Scientist: This site on the large terminase subunit of a Bacillota phage mixes strand edges that need hydrogen-bond partners with greasy patches and charged side chains. How can a 72-residue minibinder satisfy them all?

The target is MKKYGSQTPTKSVILDYKKSLGNEAVELYKKTGRSPFPWQEKMVNDLFAINDEKLWTHSKFGYAVPRRNGKTEVVYMAELWGLFNGLNILHTAHRISTSHSSFEKMKKYLEDMGLVDKENFTSIKAKGQERIELTEHGGVIQFRTRTSTGGLGEGFDMLIIDEAQEYTDDQESALKYTVTDSDNPMTISYWEQAISRCSQSIKAN

The starting binder is MSEDDDEYDLIWREFMALIPPLPDSEGFDGRIIAVVPPRNASPEQRERWRELAREFLRELQELWDELQEANR

Colleague: It pairs a strand with the target's strands and flanks it with two helices. Every structure and binding change here is computed, with nothing measured in the lab.

Scientist: Does mutating binder Leu10 to Val and Val36 to Gly enhance affinity?

Colleague: No, predicted affinity is comparable, so the start remains the current lead. Position 10, in the first helix, has no steady contact either way. On the strand, Gly36 keeps the backbone pairing with target Ser59 and Lys60 but gives up valine's packing against Lys60, and the pose shifts.

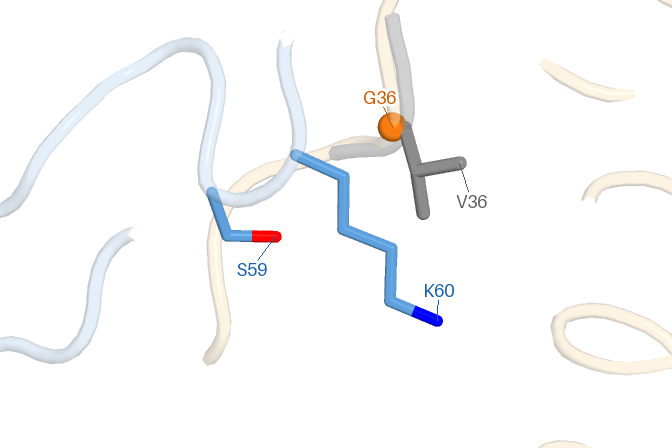
Val36 to Gly beside target Ser59 and Lys60, with the old side chain gray, the new orange and target residues blue. In every panel, a dashed line is a polar contact in that particular model; the text counts only contacts that most of the models share.

Scientist: Would Leu18 to Phe with Ala53 to Glu leave binding unaffected?

Colleague: No, predicted binding drops, and no reliable pose emerges. Leu18, in the first helix, has no steady contact, while Ala53, in the second, only grazes target Val13. Added bulk or charge could be responsible, but the mutations cannot be separated.

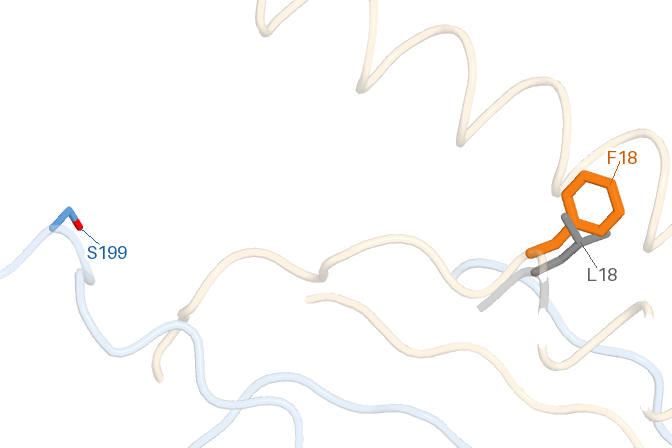
Leu18 to Phe, with target Ser199.

Scientist: What is expected of Phe56 to Asn?

Colleague: Binding is likely impaired, and the pose becomes uncertain. Phe56 reaches from the second helix to cover target Lys11, Ser12 and Val13. A small polar amide is probably a poor substitute for that nonpolar cover.

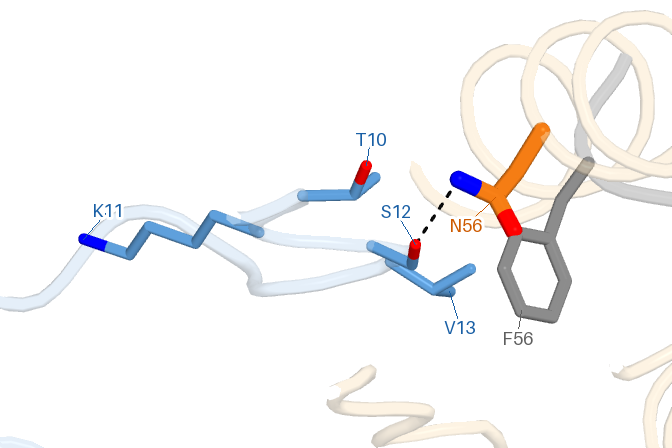
Phe56 to Asn, with target Thr10, Lys11, Ser12 and Val13.

Scientist: Which way does Val35 to Tyr move binding?

Colleague: Downward, in the prediction, with no dependable pose. This strand valine pairs with target Val13 and nestles against His58 and Phe61, where a tyrosine ring may not fit.

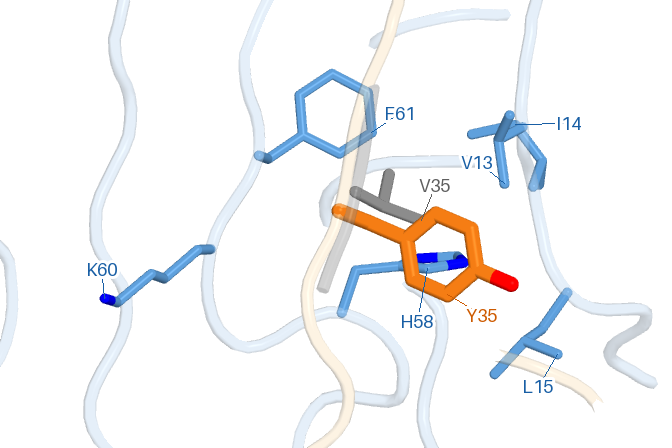
Val35 to Tyr, with target Val13, His58, Phe61 and their neighbours.

Scientist: Does Trp12 to Glu enhance affinity?

Colleague: No, computed affinity is comparable. From the first helix, tryptophan lies against target Lys60, Phe61 and Gly62, whereas glutamate only brushes Lys60. The pose shifts and binder Asp9 loses its salt bridges to target Lys60 and Lys176, so these contacts seem dispensable here. We still keep the starting sequence.

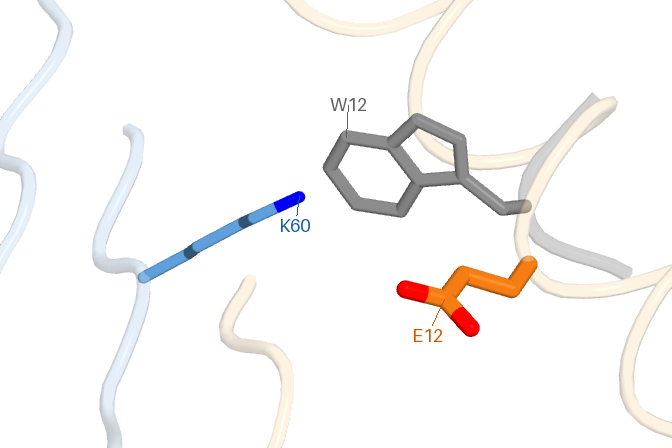
Trp12 to Glu near target Lys60, with the old binder overlaid on the new pose.

Scientist: Would Pro20 to Thr leave binding unaffected?

Colleague: No, predicted binding rises sharply, making this the current lead. Proline, in the first helix, has no steady contact. Threonine rests against target Gln165 and hydrogen-bonds to Trp191. The pose shifts, and binder Asp24 gains a hydrogen bond to the backbone of target Ala194. Threonine's hydroxyl and the removal of proline's backbone constraint may both help.

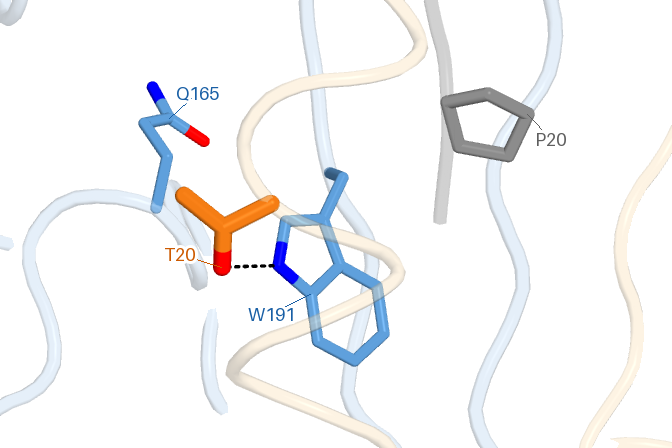
Pro20 to Thr beside target Gln165 and Trp191, with the old binder overlaid on the new pose.

Scientist: What should we expect from Ala34 to Ser in that lead?

Colleague: Binding is likely much impaired. This strand position still pairs with target Gly62, but the pose shifts and binder Asp24 loses its new bond. Perhaps a hydroxyl is costly to bury here.

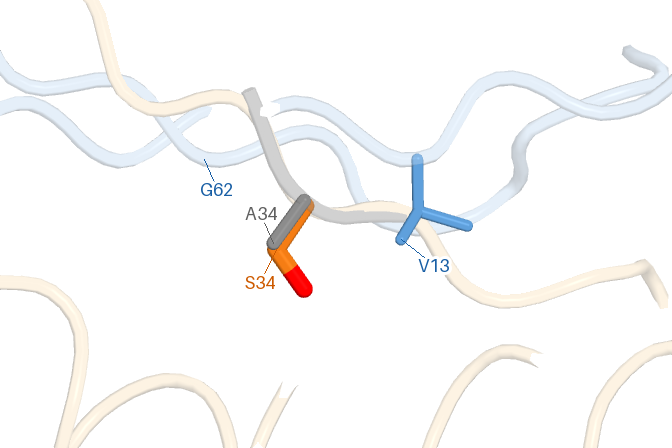
Ala34 to Ser, with target Val13 and Gly62.

Scientist: In which direction does Leu63 to Asn take binding?

Colleague: Steeply downward, as modelled. Leucine, in the second helix, leans on target Thr8, while asparagine only skims Lys11. The pose shifts, and binder Phe28 leaves target Pro66. The leucine may help brace the binder's helix and loop.

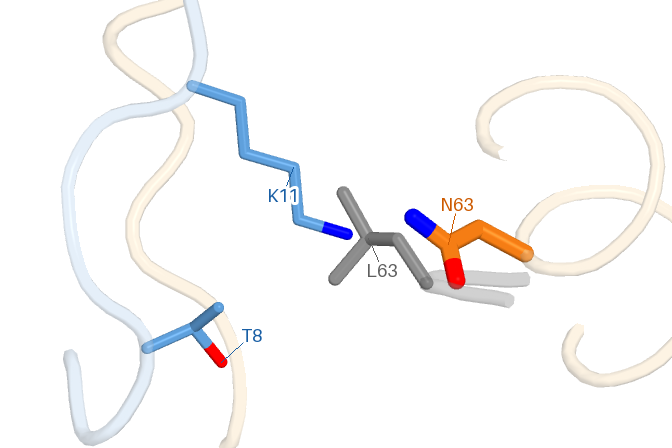
Leu63 to Asn, with target Thr8 and Lys11.

Scientist: Does Ile33 to Val improve affinity?

Colleague: No, predicted affinity is comparable, and isoleucine stays. Valine preserves the strand pairing with target Lys11 and Val13 and the packing against Ile14 and Phe61, but misses Met43. A shorter branched side chain apparently suffices.

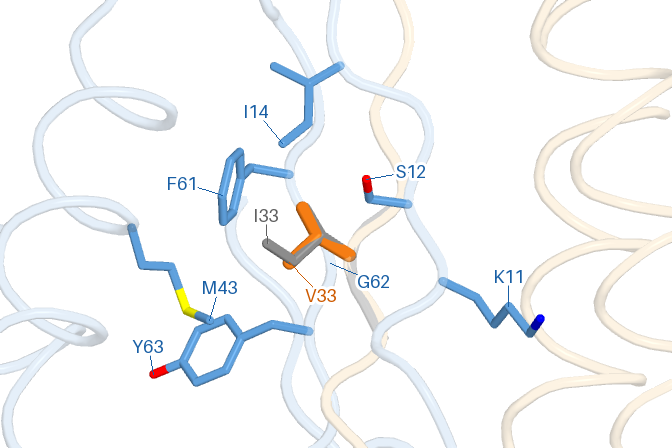
Ile33 to Val, with target Ile14, Met43, Phe61 and their neighbours.

Scientist: Is binding indifferent to Phe28 to Leu?

Colleague: No, computed binding falls sharply. In the loop before the strand, phenylalanine sits against target Pro66, while leucine meets Thr8 instead. Binder Asp24 also loses its bond to target Ala194. Aromatic rings stack well on proline, which may anchor this loop.

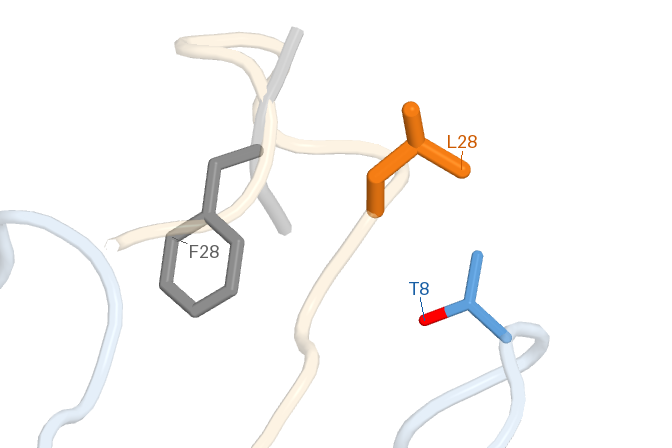
Phe28 to Leu near target Thr8, with the old binder overlaid on the new pose.

Scientist: What is the outlook for Arg13 to Tyr with Gly27 to Leu?

Colleague: Binding is likely much impaired. Arg13, in the first helix, forms a salt bridge with target Glu172, hydrogen-bonds to Ser173 and touches Asp169. Tyrosine only grazes Asp169. In the loop, Leu27 loses glycine's faint contact with target Thr8, and binder Phe28 leaves target Pro66. Lost charge pairing or a stiffer loop could each explain it.

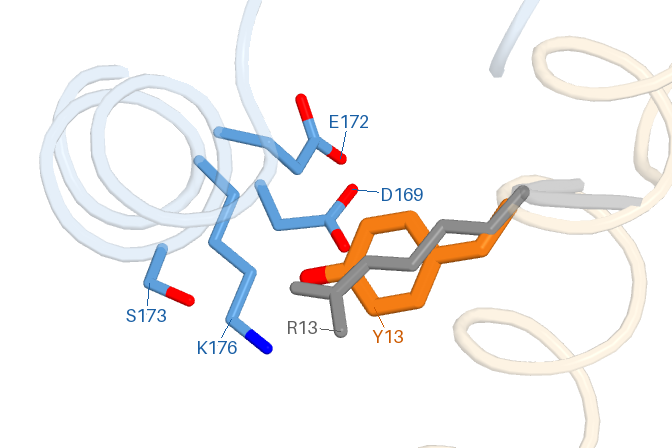
Arg13 to Tyr, with target Asp169, Glu172, Ser173 and Lys176.

Scientist: Which way does Phe56 to Leu move binding?

Colleague: Neither way appreciably, in the prediction, so phenylalanine stays. Leucine still covers target Lys11 and Val13, though it misses Ser12. Alongside the earlier asparagine result, this suggests nonpolar bulk matters more than aromaticity.

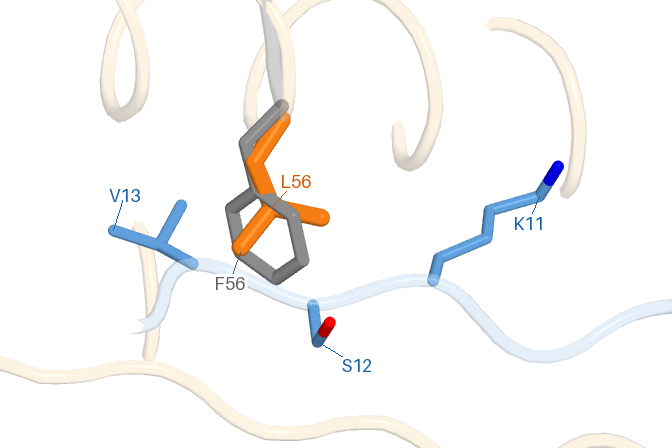
Phe56 to Leu, with target Lys11, Ser12 and Val13.

Scientist: Does Val36 to Phe enhance affinity?

Colleague: No, predicted affinity is greatly diminished. Pairing with target Ser59 and Lys60 survives, but a hydrogen bond to Ser59 goes, as does binder Asp24's bond to target Ala194. Glycine loses that Ser59 bond too and is tolerated in the earlier double mutant, so excess bulk is the more plausible cause.

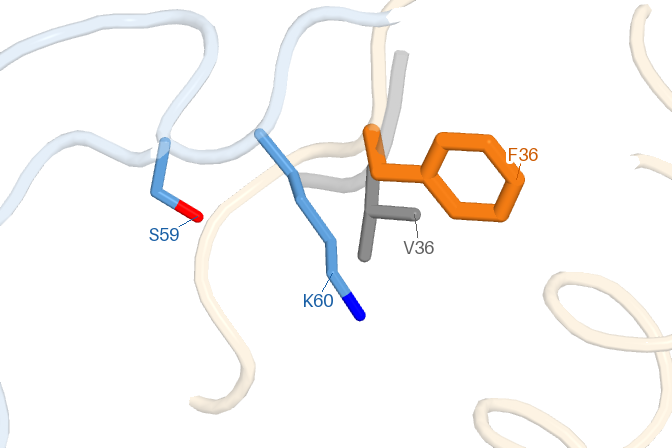
Val36 to Phe, with target Ser59 and Lys60.

Scientist: Would Arg31 to Met leave binding unchanged?

Colleague: No, predicted binding rises, and this becomes the current lead. At the start of the strand, methionine keeps the pairing with target Lys11 and the contacts with Trp39 and Val65, while trading Thr10 packing for Met43. A flexible, uncharged chain probably suits this greasy patch better.

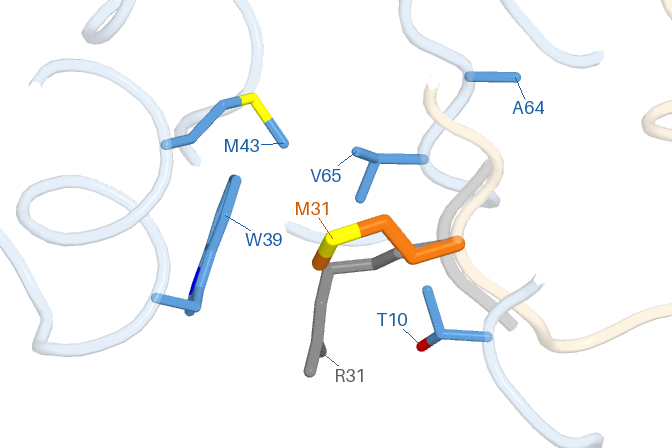
Arg31 to Met, with target Thr10, Trp39, Met43, Ala64 and Val65.

Scientist: What is expected of Ala34 to Ile?

Colleague: Binding is likely far weaker than the current lead's. Isoleucine keeps the backbone pairing and presses against target Gly62, but binder Phe15 and Leu52 lose touch with target Val13. Since serine also fares badly, this position seems to need something both small and nonpolar.

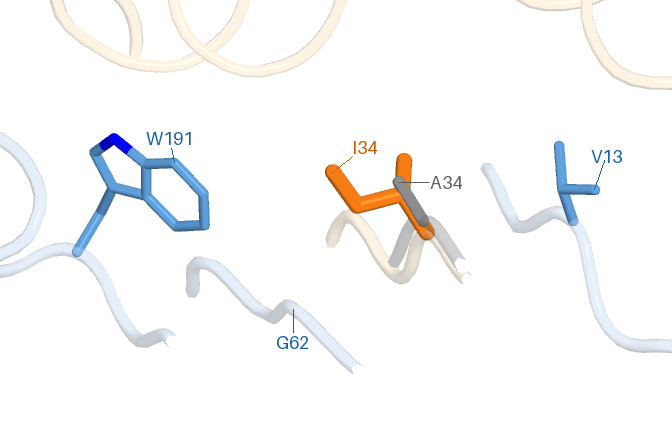
Ala34 to Ile, with target Val13, Gly62 and Trp191.

Scientist: Where do Pro23 to Val and Arg72 to Ala take binding?

Colleague: Upward, as computed, so both are carried forward. At the end of the first helix, proline touches target Gln193 and hydrogen-bonds to it through the backbone, whereas valine lies against Trp191. Position 72, the binder's tail, has no steady contact either way. The new nonpolar packing is a plausible cause, but neither mutation is assessed alone.

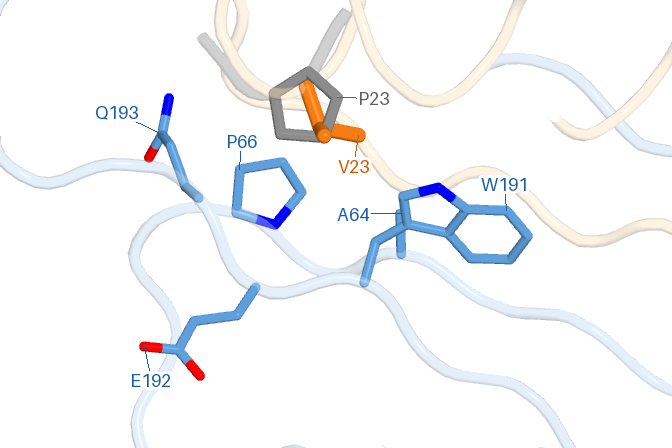
Pro23 to Val, with target Trp191, Gln193 and their neighbours.

Scientist: Which design comes out best overall?

Colleague: The one from that step, combining Thr20, Val23, Met31 and Ala72. It is predicted to bind far better than the start, with a confidently modelled interface.

Its sequence is MSEDDDEYDLIWREFMALITPLVDSEGFDGMIIAVVPPRNASPEQRERWRELAREFLRELQELWDELQEANA

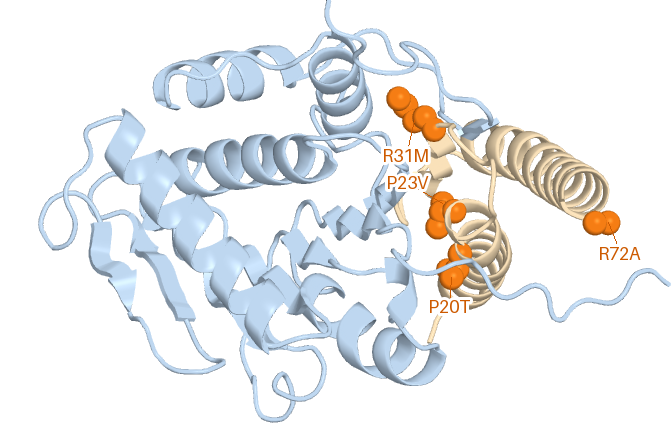
The final complex, with the target pale blue, the binder pale orange and side chains that differ from the start as orange spheres.

Scientist: So what does this target want from a binder?

Colleague: The predictions favor a strand, binder residues 31 to 36, paired with target Lys11 to Val13 on one side and Ser59 to Ala64 on the other. Along it they favor methionine at 31, isoleucine or valine at 33, alanine at 34, valine at 35 and something small at 36.

On the binder's first helix, they favor Thr20 hydrogen-bonding to target Trp191, with Met16, Ile19 and Val23 around that ring. Arg13 facing target Glu172 looks worth keeping, though the evidence is a double mutation. They also favor binder Phe28 against target Pro66, and nonpolar side chains at 56 and 63 to cover the target's strand around Lys11.

They disfavor aromatic bulk at binder positions 35 and 36, serine or isoleucine at 34, leucine at 28, and asparagine at 56 or 63.